Biochemist: The target is a bacterial nitroreductase domain-containing protein: MADHSERERNKARKRVNDHMSRYLKSGGEDGHIWGGAPTLLLTTIGRESGNPNTTPLIYGRDGNHYILVASRSGAPRNPGWYRNLSKTPDVEIQIKTCHVPARARTATPEEKPALWSIMANIWPPFLEYQSRTDRDIPVVVLEVKR

The starting antibody Fv, with heavy (HC) and light (LC) chains each numbered sequentially, is: VH: QVQLQESGPGLVKPSETLSLTCTVSGFSLKYYSIHWVRQAPGKGLEWLGVIYQQGYTAYNTPFTSRLTISVDTSKNQFSLKLSSVTAADTAVYYCARLDNGAFDHWGQGTLVTVSS VL: EIVLTQSPDFQSVTPKEKVTITCRASQSVDSLLHWYQQKPDQSPKLLIKHASELVSGIPSRFSGSGSGTDFTLTINSLEAEDAATYYCQQSLDIPYTFGQGTKLEIK

Modelled complex:
Amino acid sequence: MADHSERERNKARKRVNDHMSRYLKSGGEDGHIWGGAPTLLLTTIGRESGNPNTTPLIYGRDGNHYILVASRSGAPRNPGWYRNLSKTPDVEIQIKTCHVPARARTATPEEKPALWSIMANIWPPFLEYQSRTDRDIPVVVLEVKR
Amino acid sequence: QVQLQESGPGLVKPSETLSLTCTVSGFSLKYYSIHWVRQAPGKGLEWLGVIYQQGYTAYNTPFTSRLTISVDTSKNQFSLKLSSVTAADTAVYYCARLDNGAFDHWGQGTLVTVSS
Amino acid sequence: EIVLTQSPDFQSVTPKEKVTITCRASQSVDSLLHWYQQKPDQSPKLLIKHASELVSGIPSRFSGSGSGTDFTLTINSLEAEDAATYYCQQSLDIPYTFGQGTKLEIK
Repeated sequence: MADHSERERNKARKRVNDHMSRYLKSGGEDGHIWGGAPTLLLTTIGRESGNPNTTPLIYGRDGNHYILVASRSGAPRNPGWYRNLSKTPDVEIQIKTCHVPARARTATPEEKPALWSIMANIWPPFLEYQSRTDRDIPVVVLEVKR
Repeated sequence: QVQLQESGPGLVKPSETLSLTCTVSGFSLKYYSIHWVRQAPGKGLEWLGVIYQQGYTAYNTPFTSRLTISVDTSKNQFSLKLSSVTAADTAVYYCARLDNGAFDHWGQGTLVTVSS
Repeated sequence: EIVLTQSPDFQSVTPKEKVTITCRASQSVDSLLHWYQQKPDQSPKLLIKHASELVSGIPSRFSGSGSGTDFTLTINSLEAEDAATYYCQQSLDIPYTFGQGTKLEIK
């Protein structure tokens, strides 16, 4: 019975939508810290629709780069925003009122362990999400465009 | 050779501001966050707050109006300020390093007594 | 806020005995539950992370188990130096919280 899984996905979707609404309404004053961690809004281009899609995400920094984790809470498939940016890597992030264009790439196997460590020390539940899935959870590097 | 060391005055008068410094060494602040935890005499451990690598803070709810945590990365120094203190703020104050959700290294702690 | 309740609050124990301390969370913390030892006038010392992972340098007589809401710290053959107060801590959600502590004394 997929009803429990569907109910859990619907609860997560509502939580994300509520978070995004508070973030946008307040210019980031409400929602920038969520669940004990800093968040940003990521806008990607829908891989089928071509329309913008905006999602709130926990982020880290490594120098001038922004770091994201495509965990989808340990679900078996990569999140839609990751699949979108894999097709169209030019994205935009919003941090508070600041909008920053960036180019996304997936971290290489060589750099992933260090970037994962950054993210797990910001949001320890990422460790649990990896344990839930056989998928190698991607780490995304956003390079700010000049 | 991870080291954390708290410092500050041991005595603070009621209504004044408690101000502490934590100096750290032996690891990169890129990978690790430093949290503040306190322990009133004979009592348990109470998490106070953190400053994230991005410069944003999170505080335990009772302290949101009185607590300021900051960092000077050039000096590897974290600061804690707690305003409007009372006797209830008497405690040993620790800074501790978070590693994947666990506090793997702690400072020695510094006792702050709030007394007139 | 996630409340962690330890049991027992206090236990007087004999060396070589097996000691079990429990920690119950008010909601699931998955495996993000950690154990500390604190001796008088000392800082806490991490023993077990992520419910069951023994920290390097900690004696193998210490072990942890559990997930979700129910966790156990076990000292399989108590030594006199293990007299201390033990705390559990969760890192699922801010504010991070600690159990109230379990004090072990040697008879």

Structural biologist: All the structures and binding effects we discuss are computed, not measured.

Biochemist: Do HC Asp99Ile and LC Ser91Arg together weaken binding?

Structural biologist: Yes, predicted binding falls sharply. In the parent sequence, HC Asp99 grazes target Asn121 and LC Ser91 rests against target Pro124. The design has no reliable pose. Arginine may be too bulky there, but neither replacement can be blamed individually.

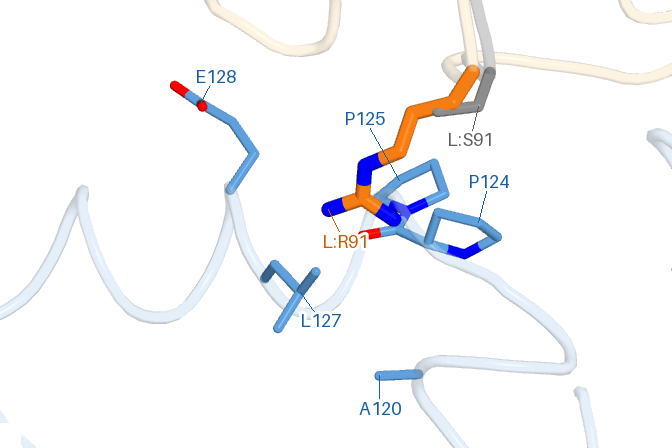
LC Ser91Arg is overlaid on the parent pose near target Pro124 and Glu128, with the old side chain gray, the new one orange and target residues blue. Only one of the repeated predictions is pictured each time, with dashes for its possible hydrogen bonds; the text goes by what most predictions agree on, which may be fewer bonds.

Biochemist: I'm tempted to drop HC Gly101Leu from the panel. Would I miss a better binder?

Structural biologist: No, drop it; modelled binding is far worse. This CDR-H3 glycine lightly touches target Asn121 and Pro124. With leucine, the antibody cannot be placed confidently, perhaps because a large side chain has no room.

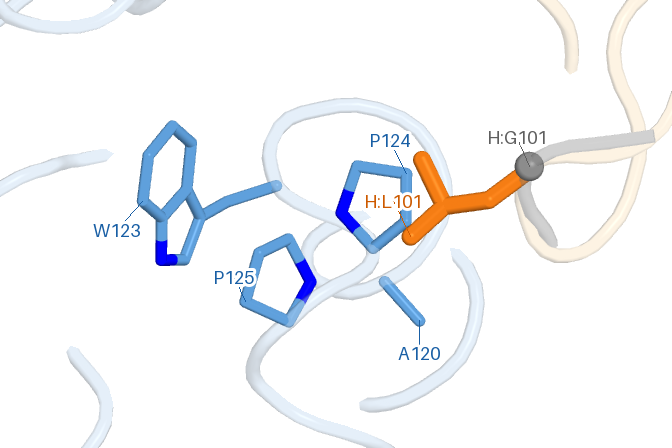
HC Gly101Leu is overlaid on the parent pose near target Trp123 and Pro124.

Biochemist: Is HC Gln54Lys harmful or helpful to the complex?

Structural biologist: Very harmful, by prediction. The CDR-H2 glutamine lies against target Pro38 and Tyr59 and hydrogen-bonds to the latter's backbone. Lysine yields no dependable pose; its positive charge may be unwelcome near target Arg61.

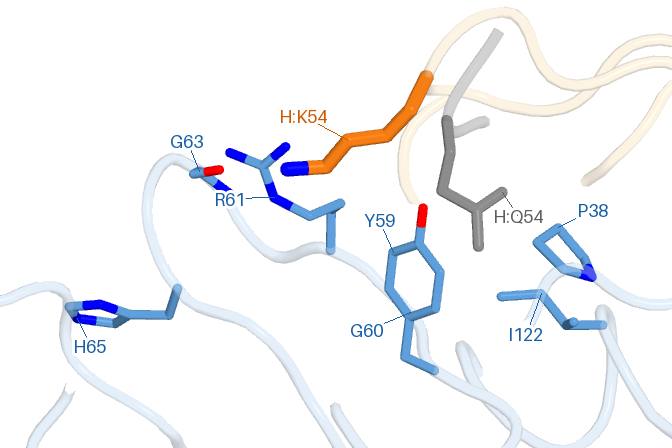
HC Gln54Lys is overlaid on the parent pose near target Pro38, Tyr59 and Arg61.

Biochemist: Does HC Tyr52Phe with HC Ala58Ser weaken binding?

Structural biologist: No, it strengthens predicted binding, and both CDR-H2 replacements enter the parent sequence. Phenylalanine gives up tyrosine's hydrogen bond to the target Gly36 backbone, keeps the packing against Gly36, Ala37 and Pro38, and adds Ile122. HC Ser58 brushes target Ile33 and Gly36, where alanine has no lasting contact. Extra nonpolar packing may help, but the two effects aren't separated.

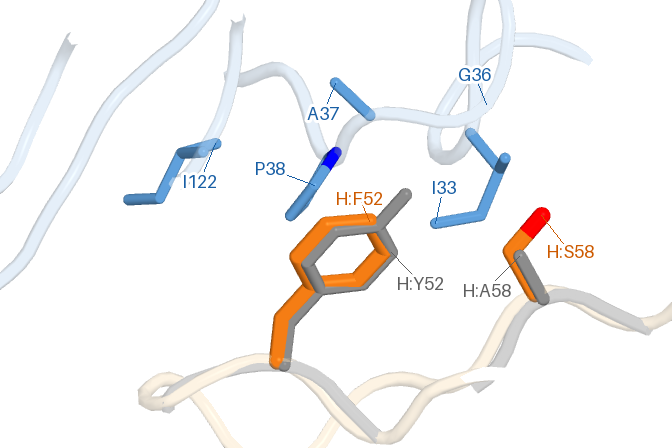
HC Tyr52Phe and Ala58Ser are shown with target Ile33, Gly36, Pro38 and Ile122.

Biochemist: Would skipping HC Asn100Asp mean missing a better binder?

Structural biologist: No, expected binding declines steeply. This CDR-H3 residue still meets target Leu127, but its backbone hydrogen bond to target Asn121 disappears. A charge beside that nonpolar leucine may unsettle the loop.

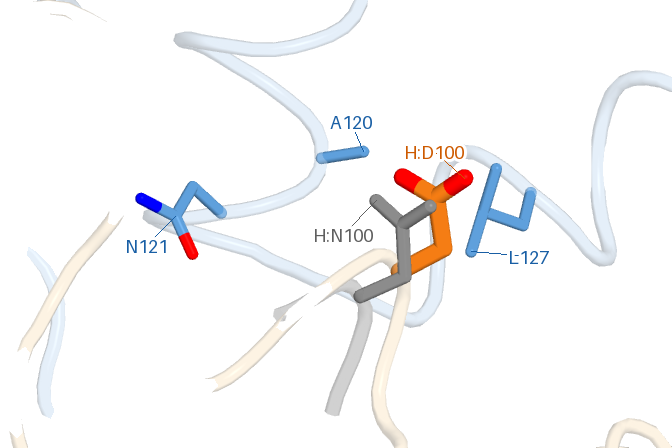
HC Asn100Asp is shown with target Ala120, Asn121 and Leu127.

Biochemist: Are LC Ser31Asn and Leu32Arg together harmful or helpful?

Structural biologist: Severely harmful in the model. In the parent's CDR-L1, the Ser31 backbone hydrogen-bonds to target Glu128, while Leu32 sits against target Pro124, Pro125 and Glu128. No trustworthy pose emerges afterward. Arginine may suit the proline rings poorly, though either replacement could be responsible.

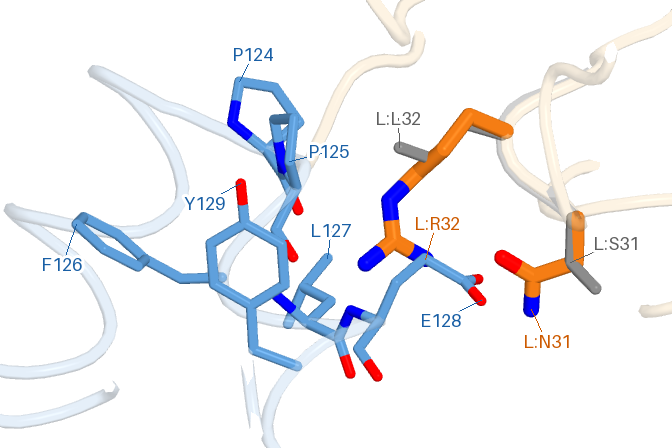
LC Ser31Asn and Leu32Arg are overlaid on the parent pose near target Pro124, Pro125 and Glu128.

Biochemist: Does HC Asn100Gly weaken binding?

Structural biologist: Yes, the predicted loss is large. Glycine only skims target Asn121, Pro124 and Leu127, and the backbone hydrogen bond is gone, possibly because the loop is more flexible. A new contact between HC Tyr56 and target Lys96 doesn't compensate.

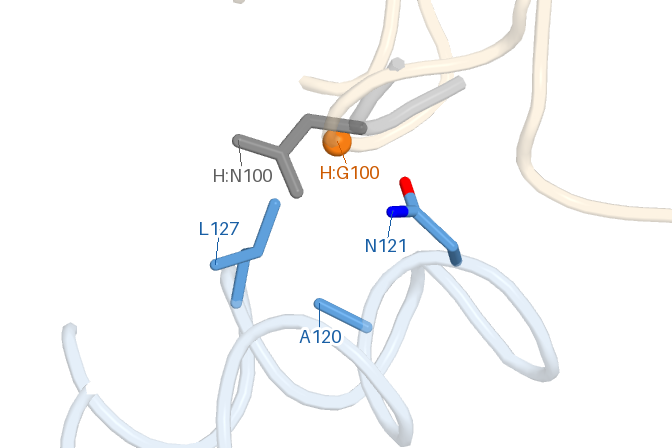
HC Asn100Gly is shown with target Ala120, Asn121 and Leu127.

Biochemist: If I leave out LC Tyr96Ile, do I lose a better binder?

Structural biologist: No, computed binding declines. The CDR-L3 tyrosine just reaches target Pro124, and isoleucine makes no persistent contact. So faint a contact doesn't fully explain the loss.

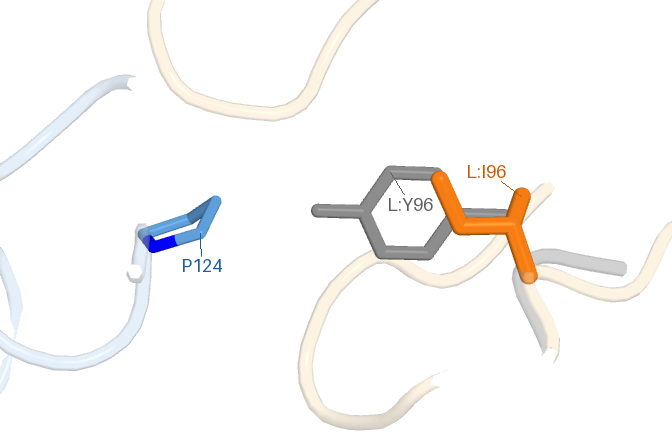
LC Tyr96Ile is shown with target Pro124.

Biochemist: Is combining HC Phe52Tyr with HC Asn100Gly harmful or helpful?

Structural biologist: Harmful, the prediction says. Tyrosine regains its hydrogen bond to the target Gly36 backbone and retains the ring's packing, including Ile122. Glycine loses the packing against target Leu127 but here keeps its backbone bond to Asn121, which may be why the decline is milder than with glycine alone.

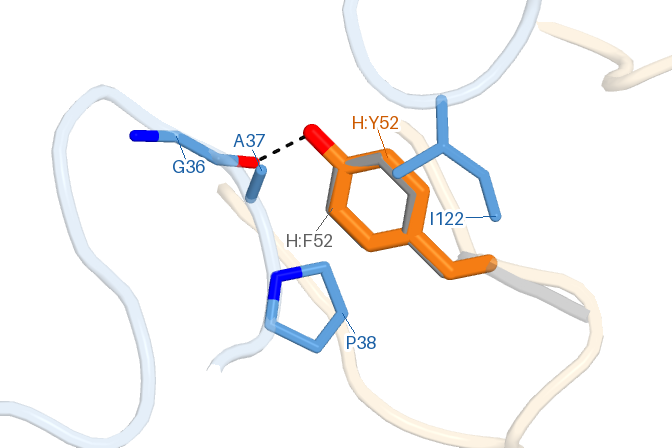
HC Phe52Tyr is shown with target Gly36, Ala37, Pro38 and Ile122.

Biochemist: Does HC Asn100Leu weaken binding?

Structural biologist: No, modelled binding strengthens, and leucine joins the parent sequence. It preserves the backbone bond to target Asn121 and leans on Ala120 instead of Leu127. A nonpolar side chain plausibly suits that alanine's methyl group.

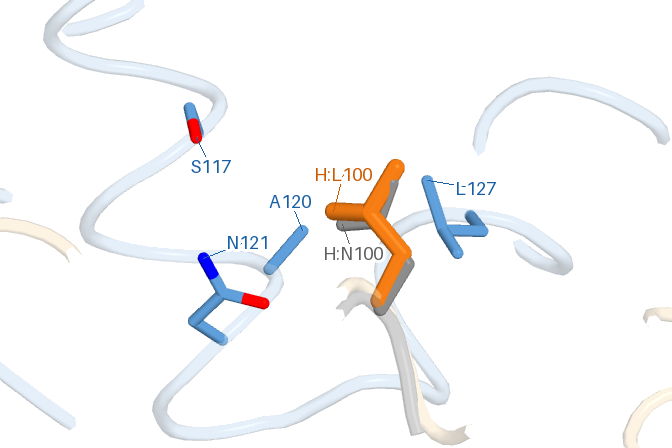
HC Asn100Leu is shown with target Ala120, Asn121 and Leu127.

Biochemist: I'm tempted to drop the design with HC Gln54Val and Tyr56Glu. Would I miss a better binder?

Structural biologist: Yes, keep it; it is predicted to bind better and becomes the parent sequence. Valine loses the hydrogen bond to the target Tyr59 backbone but still contacts Pro38, Tyr59 and Arg61, adding Gly60. Glutamate keeps tyrosine's contacts with target His32 and Pro38, and gains packing against Ile33, a hydrogen bond to His32 and a salt bridge with Lys96. That charge pairing is a plausible contributor, though neither replacement appears alone.

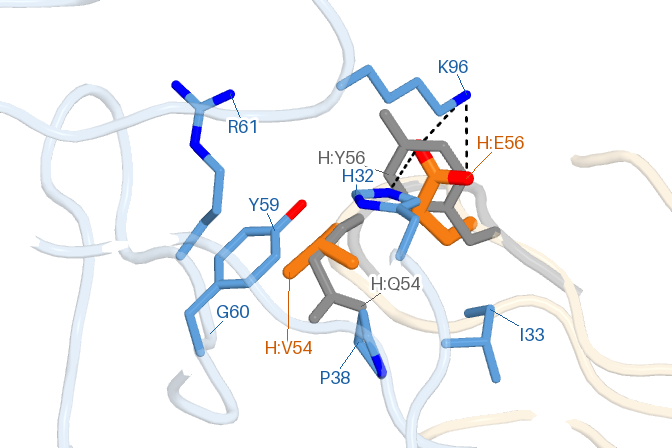
HC Gln54Val and Tyr56Glu are shown with target His32, Pro38, Tyr59 and Lys96.

Biochemist: Is LC Asp30Glu harmful or helpful?

Structural biologist: Neither; it is predicted to be roughly neutral, so aspartate stays. Both acids form a salt bridge with target Arg132 while lying against the like-charged Glu128. An added contact between LC Leu92 and target Pro125 brings no evident benefit.

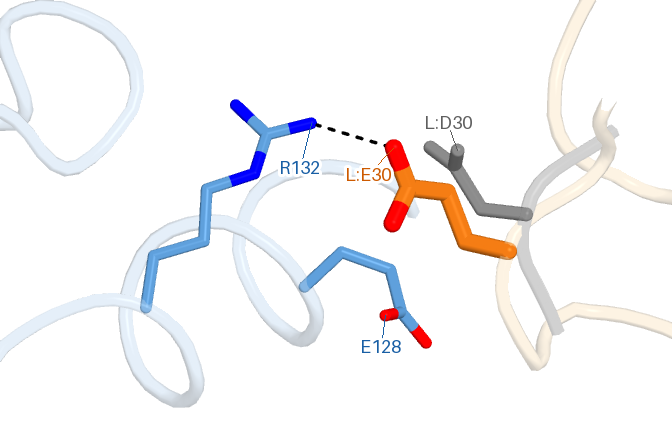
LC Asp30Glu is shown with target Glu128 and Arg132.

Biochemist: Does LC Asp93Ser weaken binding?

Structural biologist: No, computed binding looks unaffected, and the parent sequence stands. This CDR-L3 aspartate only grazes target Gly35 and Trp123, so little seems lost when serine makes no steady contact.

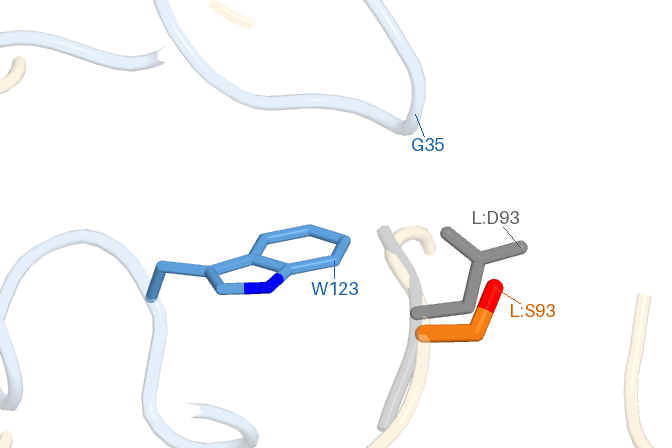
LC Asp93Ser is shown with target Gly35 and Trp123.

Biochemist: Would dropping HC Ser33Met cost me a better binder?

Structural biologist: No, expected binding is about the same, so serine remains. This CDR-H1 serine hardly reaches target Asn121, whereas methionine settles against Asn121 and Ile122. The cost of ordering a flexible side chain may offset the added contact.

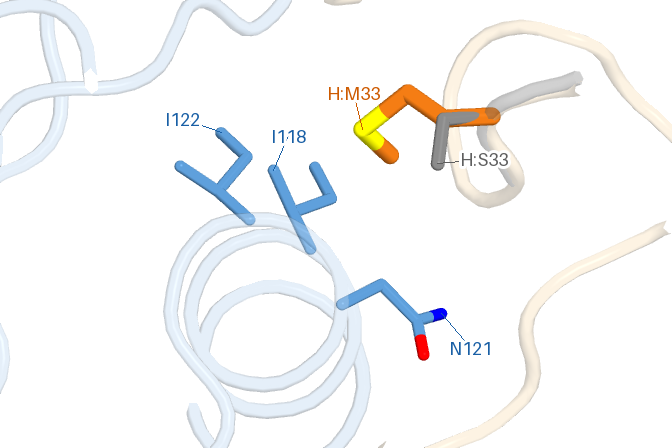
HC Ser33Met is shown with target Ile118, Asn121 and Ile122.

Biochemist: Is HC Glu56Arg harmful or helpful?

Structural biologist: Very harmful to predicted binding. Glutamate pairs with target Lys96 and hydrogen-bonds to His32, while arginine gives no credible pose. Repulsion from that lysine is a reasonable inference.

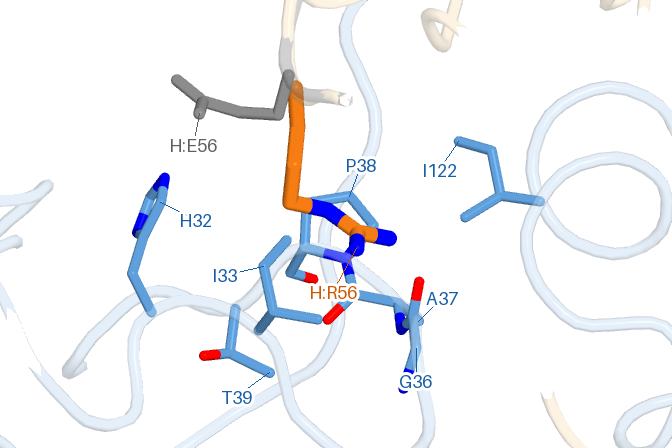
HC Glu56Arg is overlaid on the parent pose near target His32, Ile33 and Pro38.

Biochemist: Does HC Leu100Phe weaken binding?

Structural biologist: No, modelled binding is about equal, and leucine stays. Phenylalanine keeps the backbone bond to target Asn121 and extends the packing from Ala120 to Ser117, Asn121 and Leu127. Meanwhile HC Glu56 loses its packing against target His32, which may cancel any gain.

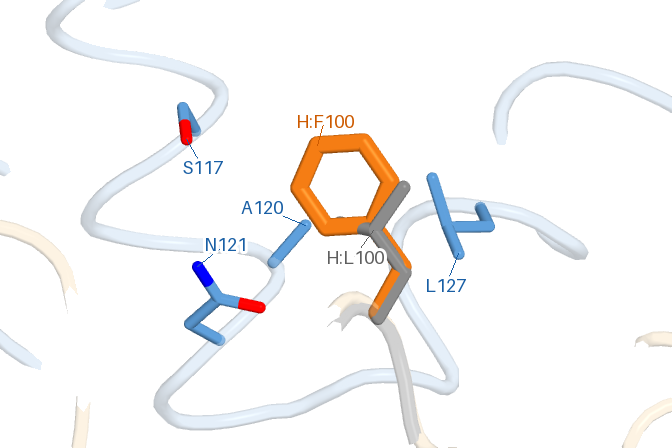
HC Leu100Phe is shown with target Ser117, Ala120, Asn121 and Leu127.

Biochemist: Which design is best overall?

Structural biologist: The one carrying HC Tyr52Phe, Gln54Val, Tyr56Glu, Ala58Ser and Asn100Leu. It has a confidently modelled interface and is predicted to bind far better than the start: VH: QVQLQESGPGLVKPSETLSLTCTVSGFSLKYYSIHWVRQAPGKGLEWLGVIFQVGETSYNTPFTSRLTISVDTSKNQFSLKLSSVTAADTAVYYCARLDLGAFDHWGQGTLVTVSS VL: EIVLTQSPDFQSVTPKEKVTITCRASQSVDSLLHWYQQKPDQSPKLLIKHASELVSGIPSRFSGSGSGTDFTLTINSLEAEDAATYYCQQSLDIPYTFGQGTKLEIK

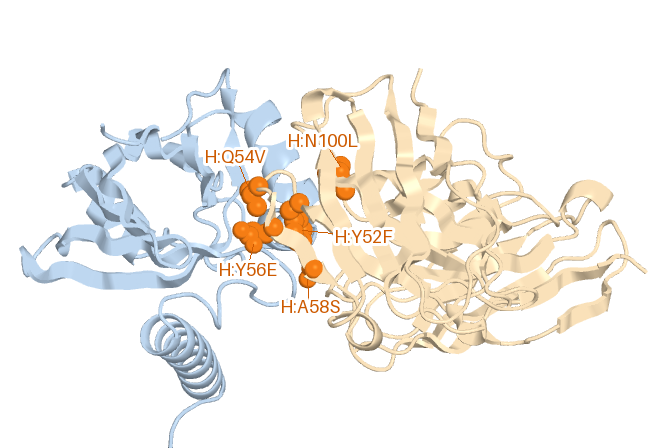
The whole final complex shows the target in pale blue, the binder in pale orange and side chains that differ from the start as orange spheres.

Biochemist: So what does this target want from a binder?

Structural biologist: The predictions favor nonpolar packing flanked by matched charges. In CDR-H2, that means an aromatic ring at HC 52 against target Gly36 to Pro38, an uncharged residue such as valine at HC 54, and glutamate at HC 56 facing target His32 and Lys96, though those gains come from paired replacements. At HC 100, they favor leucine or phenylalanine, with the backbone bond to target Asn121 intact.

The rest of the modelled interface uses salt bridges from HC Lys30 to target Asp62 and from an acid at LC 30 to target Arg132. HC Tyr31 covers target Ala114 and Ile118, HC Gln53 bonds to the target Arg61 backbone, and LC Leu32 and Ser91 meet target Pro124.

The predictions argue against positive charge at HC 54 or 56, aspartate or glycine at HC 100, leucine at HC 101 and isoleucine at LC 96. Arginine at LC 32 or 91 is also suspect, although each appears only alongside another replacement.